# Side-chain requirements of a minibinder for a bacterial HEPN domain-containing protein

Target, a bacterial HEPN domain-containing protein (possibly a single domain of it): MAQSTLPVIEALRNTAQRLQTQAPYQWGHMGSCNCGHLAQTITRLTKGEIHARAMQRHGDWEQQLTDYCPTSGLPIDQTIDEMLALGFSRQDLTYLERLSDSRITSRLPLERRNALRHNQRDDVVLYLRTWAQILEDELVASIKLPELAQTSAPASASLVNA

Starting design, a 70-residue minibinder: QHYSKEKRKRIAKLMTILAQLSAILKRKIEELIENAGGDGKKQEKIIKSIKNTIEMIIQAIKLIINLLNQ

This is the structural model for those sequences.
């Protein structure tokens, strides 16, 4: 799963917010689908620029992620580089296109868990916000405050269960 | 007082942790405000999370103070 850092968490939340404020959403368009909106947030490229980069090669996000090469010099691979450098994995991005990471979907309300539609704006927003919350919980749990000599671990660190 | 390189590194790490906790606290307060008229169970979870975050901030400050007093 992606790194549990503030930049990654903010990218997910900012992407969800853009989608909620009625940014153009089109699941078949490389710049305005699930990964495309995340790529816009991370790179600050427009949806059209991301799509144009993808058109210099072949396939949807899944194919572009499968064919990713860090030394190709291709603009779409540079776009993917920025997303990976922020803290995402190629597998995270593949899962994002289909809203299919079970670590994320298992945290949804029971009635929504098996009902997500990968091409529906509101379901993408729910997935992104859930993912961000999982990573934030992990970040807080990973913060270990050093002990002072001869004292036990602070109880407050164990109380950071949302 | 003269602070060693190691003490300065430990303080810098605690300051980084404080910055992270402060950003998280701000977001949780914003979340509480967004849910002010909503589900009371959700509000309780957010309030508990805010309290825990504040406790961690206080502990980090105490650790910095103790390092400065060594």
């Amino acid at each position: 799963m992606a790194q549990s850092t503030l930049p990654v968490i903010e990218a997910l939340r900012n992407t969800a917010q853009r989608l909620q404020t009625q940014a153009p959403y089109q699941w078949g368009h490389m710049g305005s689908c699930n990964c495309g909106h995340l790529a816009q947030t991370i790179t600050r490229l427009t949806k059209g620029e991301i799509h144009a980069r993808a058109m210099q090669r072949h396939g949807d996000w899944e194919q572009q992620l499968t064919d990713y090469c860090p030394t190709s010099g291709l603009p779409i691979d540079q776009t993917i580089d920025e997303m990976l450098a922020l803290g995402f994995s190629r597998q995270d991005l593949t899962y994002l296109e289909r809203l299919s990471d079970s670590r994320i979907t298992s945290r949804l309300p029971l009635e929504r868990r098996n009902a997500l539609r990968h091409n529906q704006r509101d379901d993408v927003v729910l997935y992104l916000r859930t993912w961000a919350q999982i990573l934030e919980d992990e970040l807080v749990a990973s913060i270990k405050l050093p002990e002072l000599a001869q004292t036990s671990a602070p109880a407050s660190a164990s109380l950071v269960n949302a | 007082q003269h602070y060693s390189k190691e003490k300065r590194k430990r303080i810098a790490k605690l300051m980084t942790i404080l910055a992270q906790l402060s950003a998280i606290l701000k977001r949780k307060i914003e979340e509480l405000i967004e849910n002010a008229g909503g589900d009371g169970k959700k509000q309780e979870k957010i309030i508990k999370s805010i309290k825990n975050t504040i406790e961690m901030i206080i502990q980090a400050i105490k650790l910095i103070i103790n390092l400065l007093n060594q």

The site combines helical surface with an adjoining loop. Target L6, L139 and V140 form a nonpolar area beside the charged R13 and E136, and the loop extends it through I143, L145, P146 and L148. Binder helix 1 faces the target helices and the start of the loop, while helix 2 mainly follows the loop.

All structures and binding effects described here are inferred by computation, not observed. Each step mutates the current lead, the best design up to that point, and is compared with it.

## 1. A23D/L63M

A23D/L63M comes out behind the starting design in the prediction. Binder A23 only grazes target L6, whereas L63 rests against target L145, P146 and L148. The variant cannot be placed reliably on the target. A charge near a leucine and a more flexible side chain on the loop are both plausible costs.

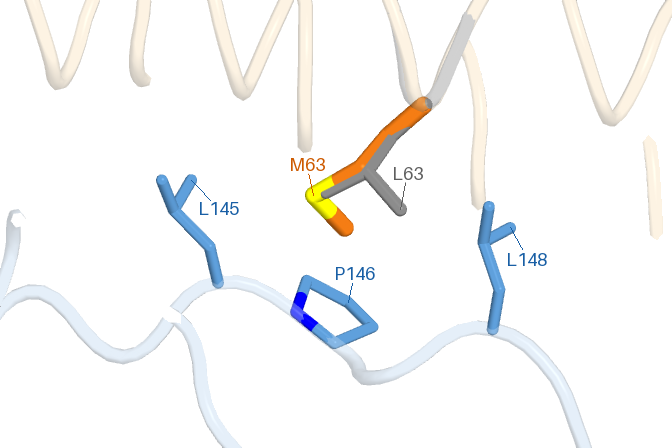
L63M overlaid on the earlier pose, with the old side chain gray, the new one orange and target L145, P146 and L148 blue. Each close-up shows one of several predicted models, with close polar atoms joined by dashes; a bond that most other predictions lack is treated as absent in the text.

## 2. A60M/N66Q

The calculation disfavors A60M/N66Q. On binder helix 2, A60 lightly touches target L145 and N66 lies against target L148. No dependable pose emerges for the variant. Methionine may crowd the space beside L145, although its effect cannot be separated from that of the glutamine.

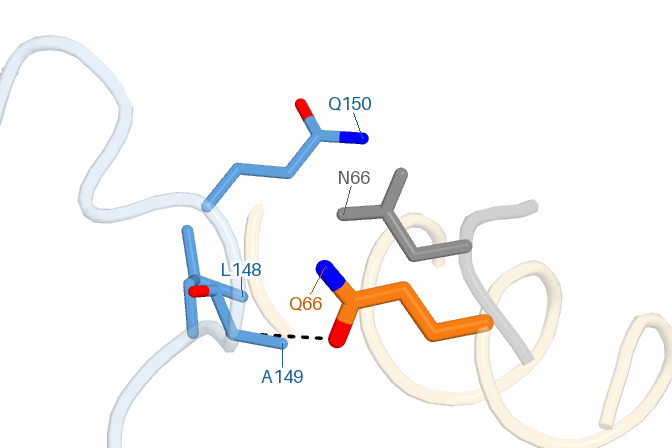
N66Q beside target L148, A149 and Q150.

## 3. K28R

K28R is predicted to impair binding. Binder K28, on helix 1, forms a salt bridge with target E136. Arginine preserves the charge, yet the binding mode becomes uncertain, and the contacts do not explain why.

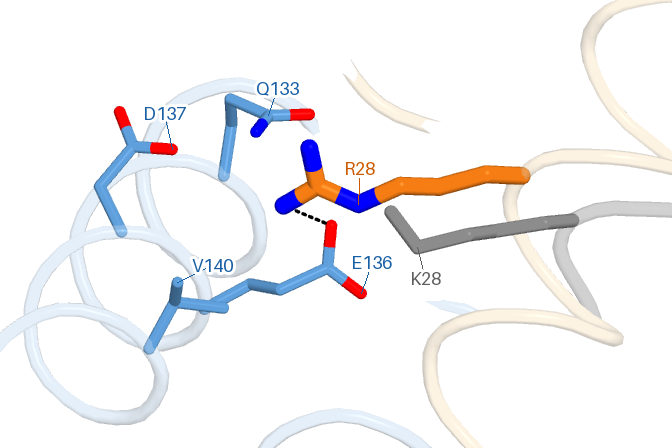
K28R with target Q133, E136, D137 and V140.

## 4. K28R/N66W

By the model, K28R/N66W is less likely to bind than the current lead. It alters the binder's partners for target E136 and L148, and its placement is unresolved. Tryptophan offers a broad nonpolar face for a leucine, but evidently does not make up for K28R in this background.

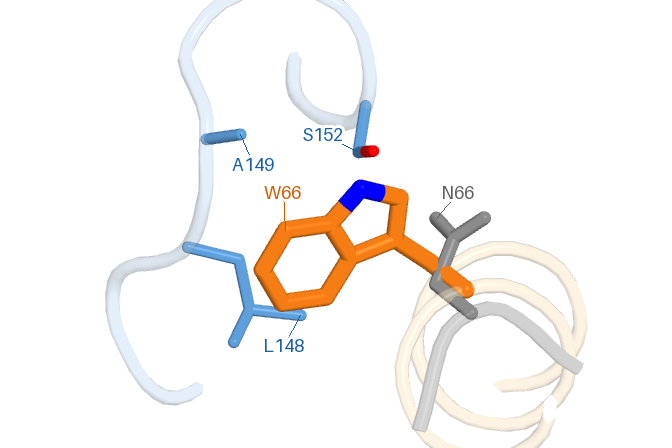
N66W near target L148, A149 and S152.

## 5. I24L/E31P

I24L/E31P is expected to be a weaker binder. Binder I24 sits among target E136, L139 and V140, while E31 has no persistent partner. The variant has no well-defined pose. Leucine may fit that patch less closely, or proline, which lacks a backbone amide hydrogen, may disturb helix 1.

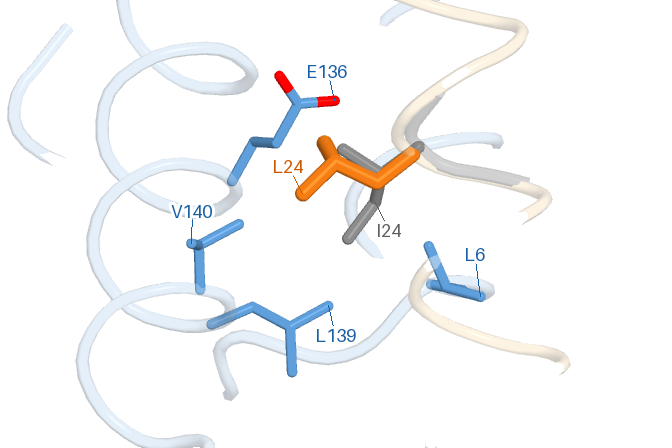
I24L superimposed on the earlier pose, with target L6, E136, L139 and V140.

## 6. R27M

R27M falls behind in the prediction. Binder R27 lies against target R13 and E136 and forms a salt bridge with the latter. Methionine removes the close approach of like charges at R13, but no reliable complex results. The salt bridge appears to be worth more than the repulsion costs.

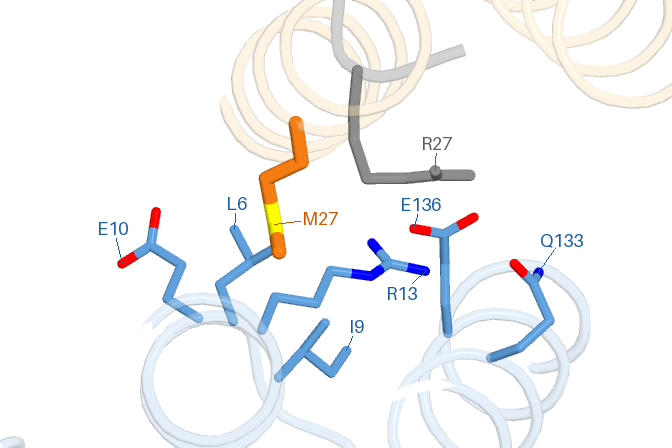
R27M among target L6, I9, E10, R13 and E136.

## 7. R27S

R27S is disfavored by the calculation. Serine has neither the charge nor the reach that binder R27 brings to target E136, and the pose is again uncertain. Both a long nonpolar and a short polar replacement thus fall short, and the starting design remains the current lead.

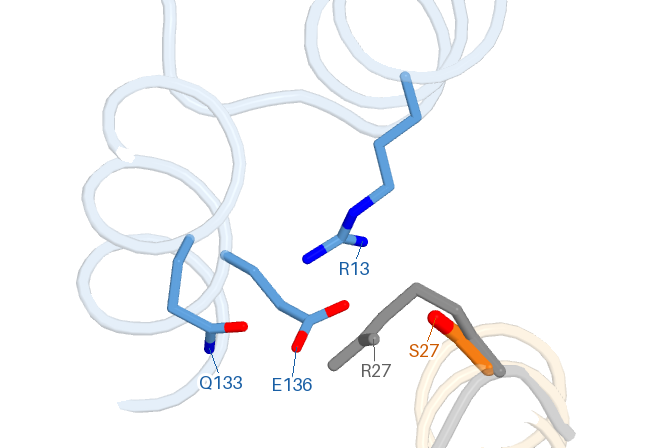
R27S laid over the earlier pose, with target R13, Q133 and E136.

## 8. I24Y/N52F

I24Y/N52F comes out about level with the current lead in the prediction and is not retained. The binder adopts a different pose. Its residue 24 leaves target E136, L139 and V140 for P146 and L148, and its residue 52 moves from target L159 to P146. Aromatic rings often stack well on proline, which may support this alternative arrangement.

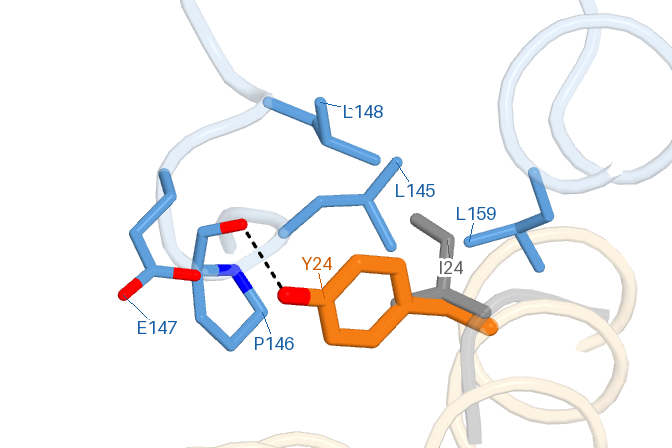
I24Y with the old binder overlaid on the new pose, near target L145, P146 and L148.

## 9. Q59H

Q59H is predicted to improve binding greatly and gives the new current lead. Binder Q59, on helix 2, contacts target L145. Histidine keeps that contact, reaches target L148 and hydrogen-bonds to the backbone of target P146. The ring probably suits this loop because it offers a flat surface to the leucines and a donor to an exposed carbonyl.

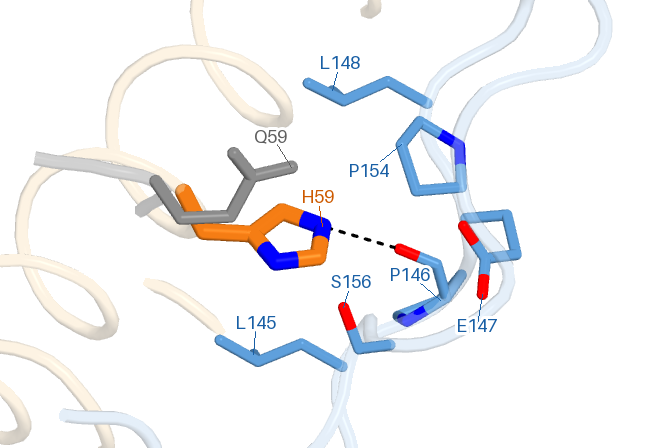
Q59H with target L145, P146, E147 and L148.

## 10. R27K/K28G

R27K/K28G comes out far behind the Q59H design in the prediction. Binder R27 and K28 both form salt bridges with target E136, and the variant has no trustworthy pose. Lysine keeps the charge at 27 but lacks the broad guanidinium group, while glycine removes the charge at 28 and may loosen the helix.

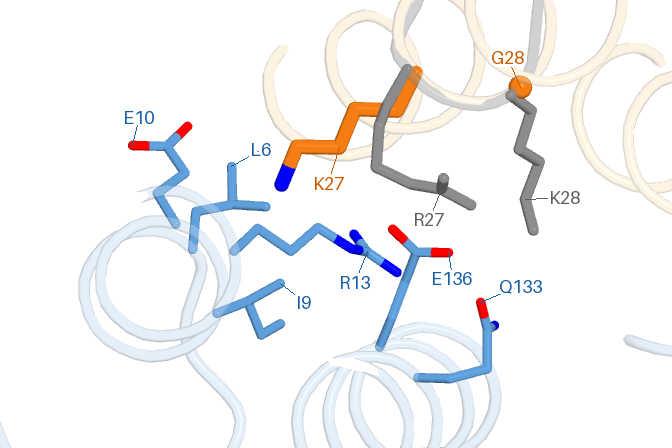
R27K/K28G overlaid on the earlier pose, with target R13, Q133 and E136.

## 11. R27M

R27M, now in the Q59H background, is expected to be a much weaker binder. The methionine contacts target L6, I9 and E10 in place of R13 and E136. Elsewhere, binder A23 settles against target L6, and binder E34 gains a salt bridge with target R129. These additions apparently cannot replace what arginine provides at E136, so new contacts alone are a poor guide.

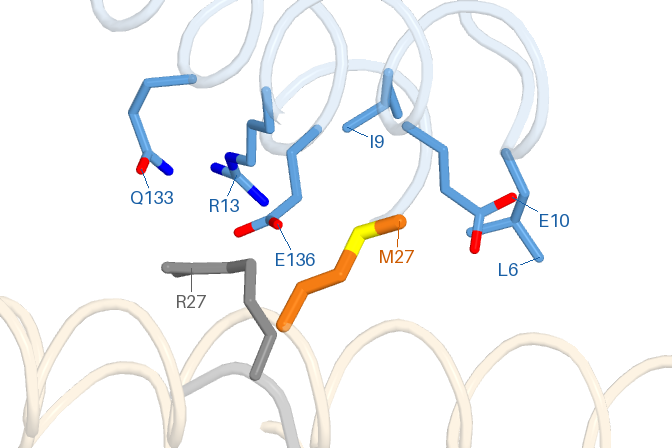
R27M with target L6, I9, E10, R13, Q133 and E136.

## 12. N52E/E55P

The model finds N52E/E55P less likely to bind. In the current lead, binder N52 just brushes target V140 and E55 makes no lasting contact. Neither replacement engages the target steadily. With so little lost directly, distortion of helix 2 by proline is a reasonable but untested explanation.

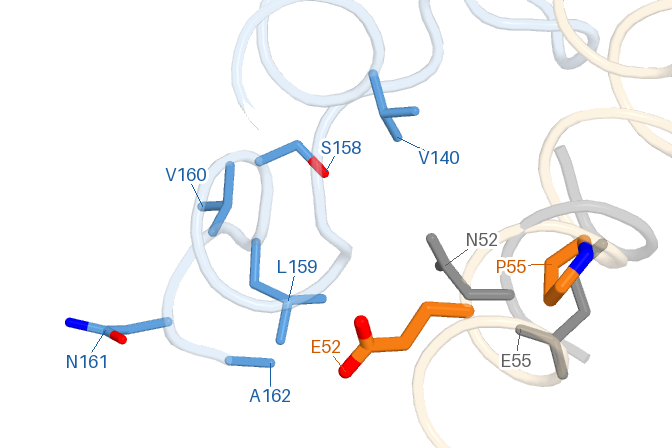
N52E/E55P with target V140 and S158 through A162.

## 13. M56F

M56F is strongly disfavored by the calculation. Binder M56 lies against target V140 and I143, where helix gives way to loop, and with phenylalanine the complex is poorly defined. Both side chains are nonpolar, so shape is the likely issue: methionine can bend into a space that may exclude a rigid ring.

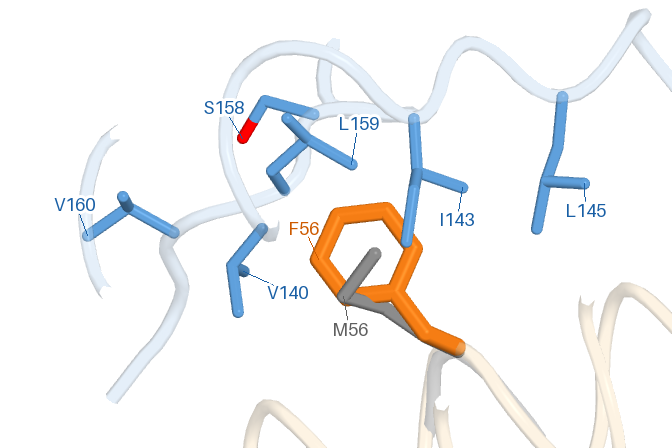
M56F superimposed on the earlier pose, beside target V140, I143 and L145.

## 14. A60I

A60I is predicted to impair binding severely. Binder A60 sits directly against target L145 in the current lead, and the variant cannot be positioned with confidence. Together with step 2, this suggests that helix 2 needs a small residue here to approach the loop.

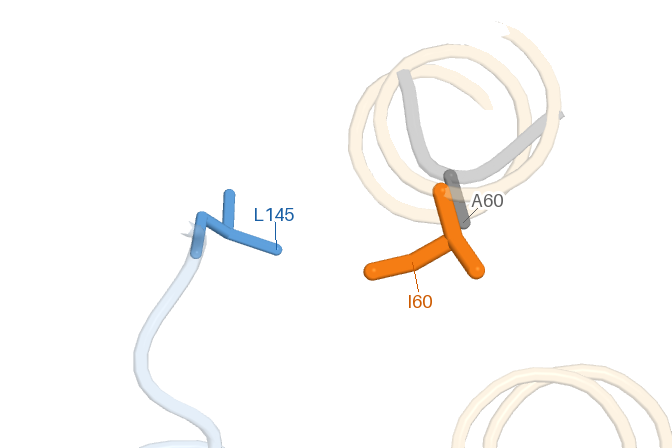
A60I next to target L145.

## 15. L14Y/K28R

L14Y/K28R comes out ahead in the prediction, and both mutations join Q59H in the current lead. Binder L14 hardly reaches target L145, whereas the larger tyrosine covers L145 and P146. Binder R28 keeps the salt bridge to target E136 and adds one to D137, as its wide guanidinium group allows.

Neither mutation can be credited alone. K28R is disfavored in steps 3 and 4, so either it becomes useful in this background or the tyrosine outweighs its cost.

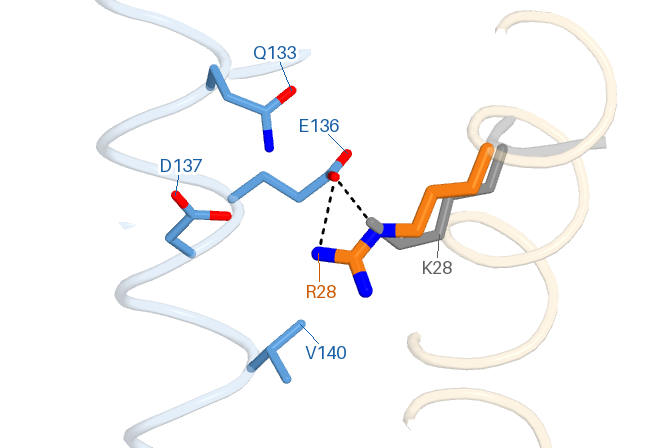
K28R beside target Q133, E136, D137 and V140.

## 16. I29T/N66Q

I29T/N66Q leaves predicted binding essentially unchanged and is not carried forward. Binder residue 29 has no steady partner in either form. Binder N66 skims target L148 and A149, while the longer glutamine rests on A149 and hydrogen-bonds to its backbone. This peripheral bond may be worth little, or I29T may offset it.

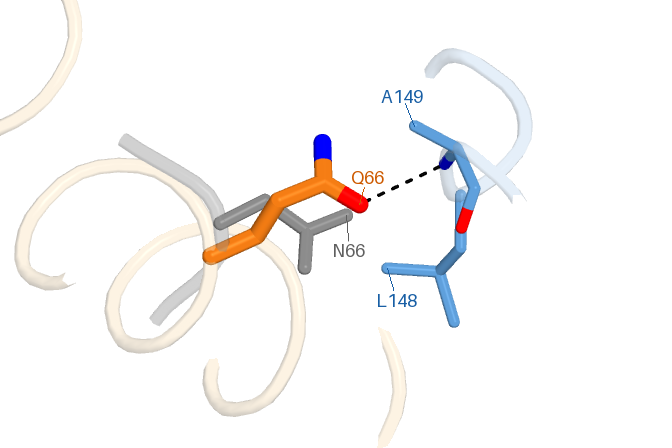
N66Q with target L148 and A149.

## 17. L63F/N66D

The calculation has no clear preference between L63F/N66D and the current lead, which stays in place. Binder D66 gains a hydrogen bond to the backbone of target A149. However, binder F63 keeps only target P146, giving up L145 and L148, and binder I17 also loses L145. The gain and losses may roughly cancel.

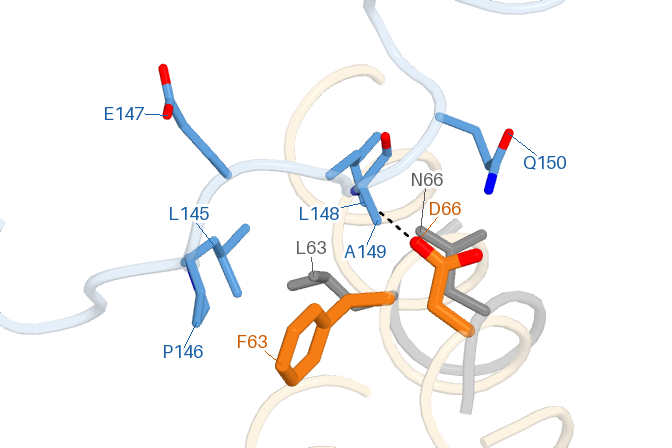
L63F/N66D along target L145 through Q150.

## 18. Y14M/R27H

Y14M/R27H is expected to bind more weakly than the current lead. Binder M14 barely reaches target L145 and lacks the tyrosine's contact with P146. Binder H27 touches and hydrogen-bonds to target R13, but forfeits the arginine's salt bridge to target E136 and hydrogen bond to target Q133. Binder I17 and L63 also lose target L145 and P146, respectively. Either mutation could be responsible.

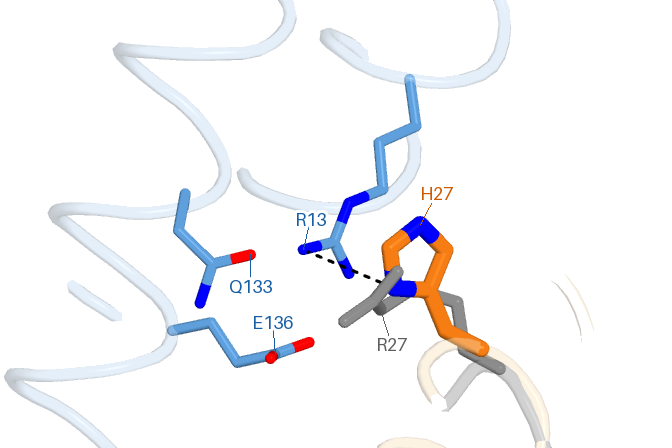
R27H near target R13, Q133 and E136.

## The resulting design and what the predictions favor

The best design overall is L14Y/K28R/Q59H, from step 15. It comes out far ahead of the starting design in the prediction, and its interface is modelled with confidence.

Final sequence: QHYSKEKRKRIAKYMTILAQLSAILKRRIEELIENAGGDGKKQEKIIKSIKNTIEMIIHAIKLIINLLNQ

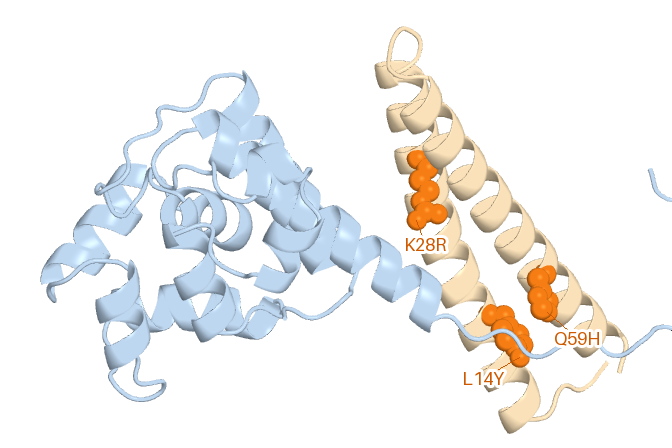
The final complex, with the target pale blue, the binder pale orange and the L14Y, K28R and Q59H side chains as orange spheres.

The predictions favor a binder that covers the target's nonpolar strip with closely fitting side chains. Binder I17, L21, I24 and M56 cover target L139, V140, I143 and L145, with binder Q20 against target L6. Binder Y14, H59, K62 and L63 continue along the loop to target L148. The clearest gain comes from histidine at 59, which combines nonpolar contact with a hydrogen bond to the target backbone.

Opposite target E136 and D137, the predictions favor long, positively charged side chains at binder positions 27 and 28. Every variant that replaces R27 falls behind, despite the nearby target R13, while arginine at 28 is favored only in the company of Y14 and H59. The calculations argue against added bulk at 60, phenylalanine at 56 and, less certainly because they appear only in paired mutations, proline or glycine within the helices. Extra hydrogen bonds from position 66 bring no net predicted gain in the combinations tried.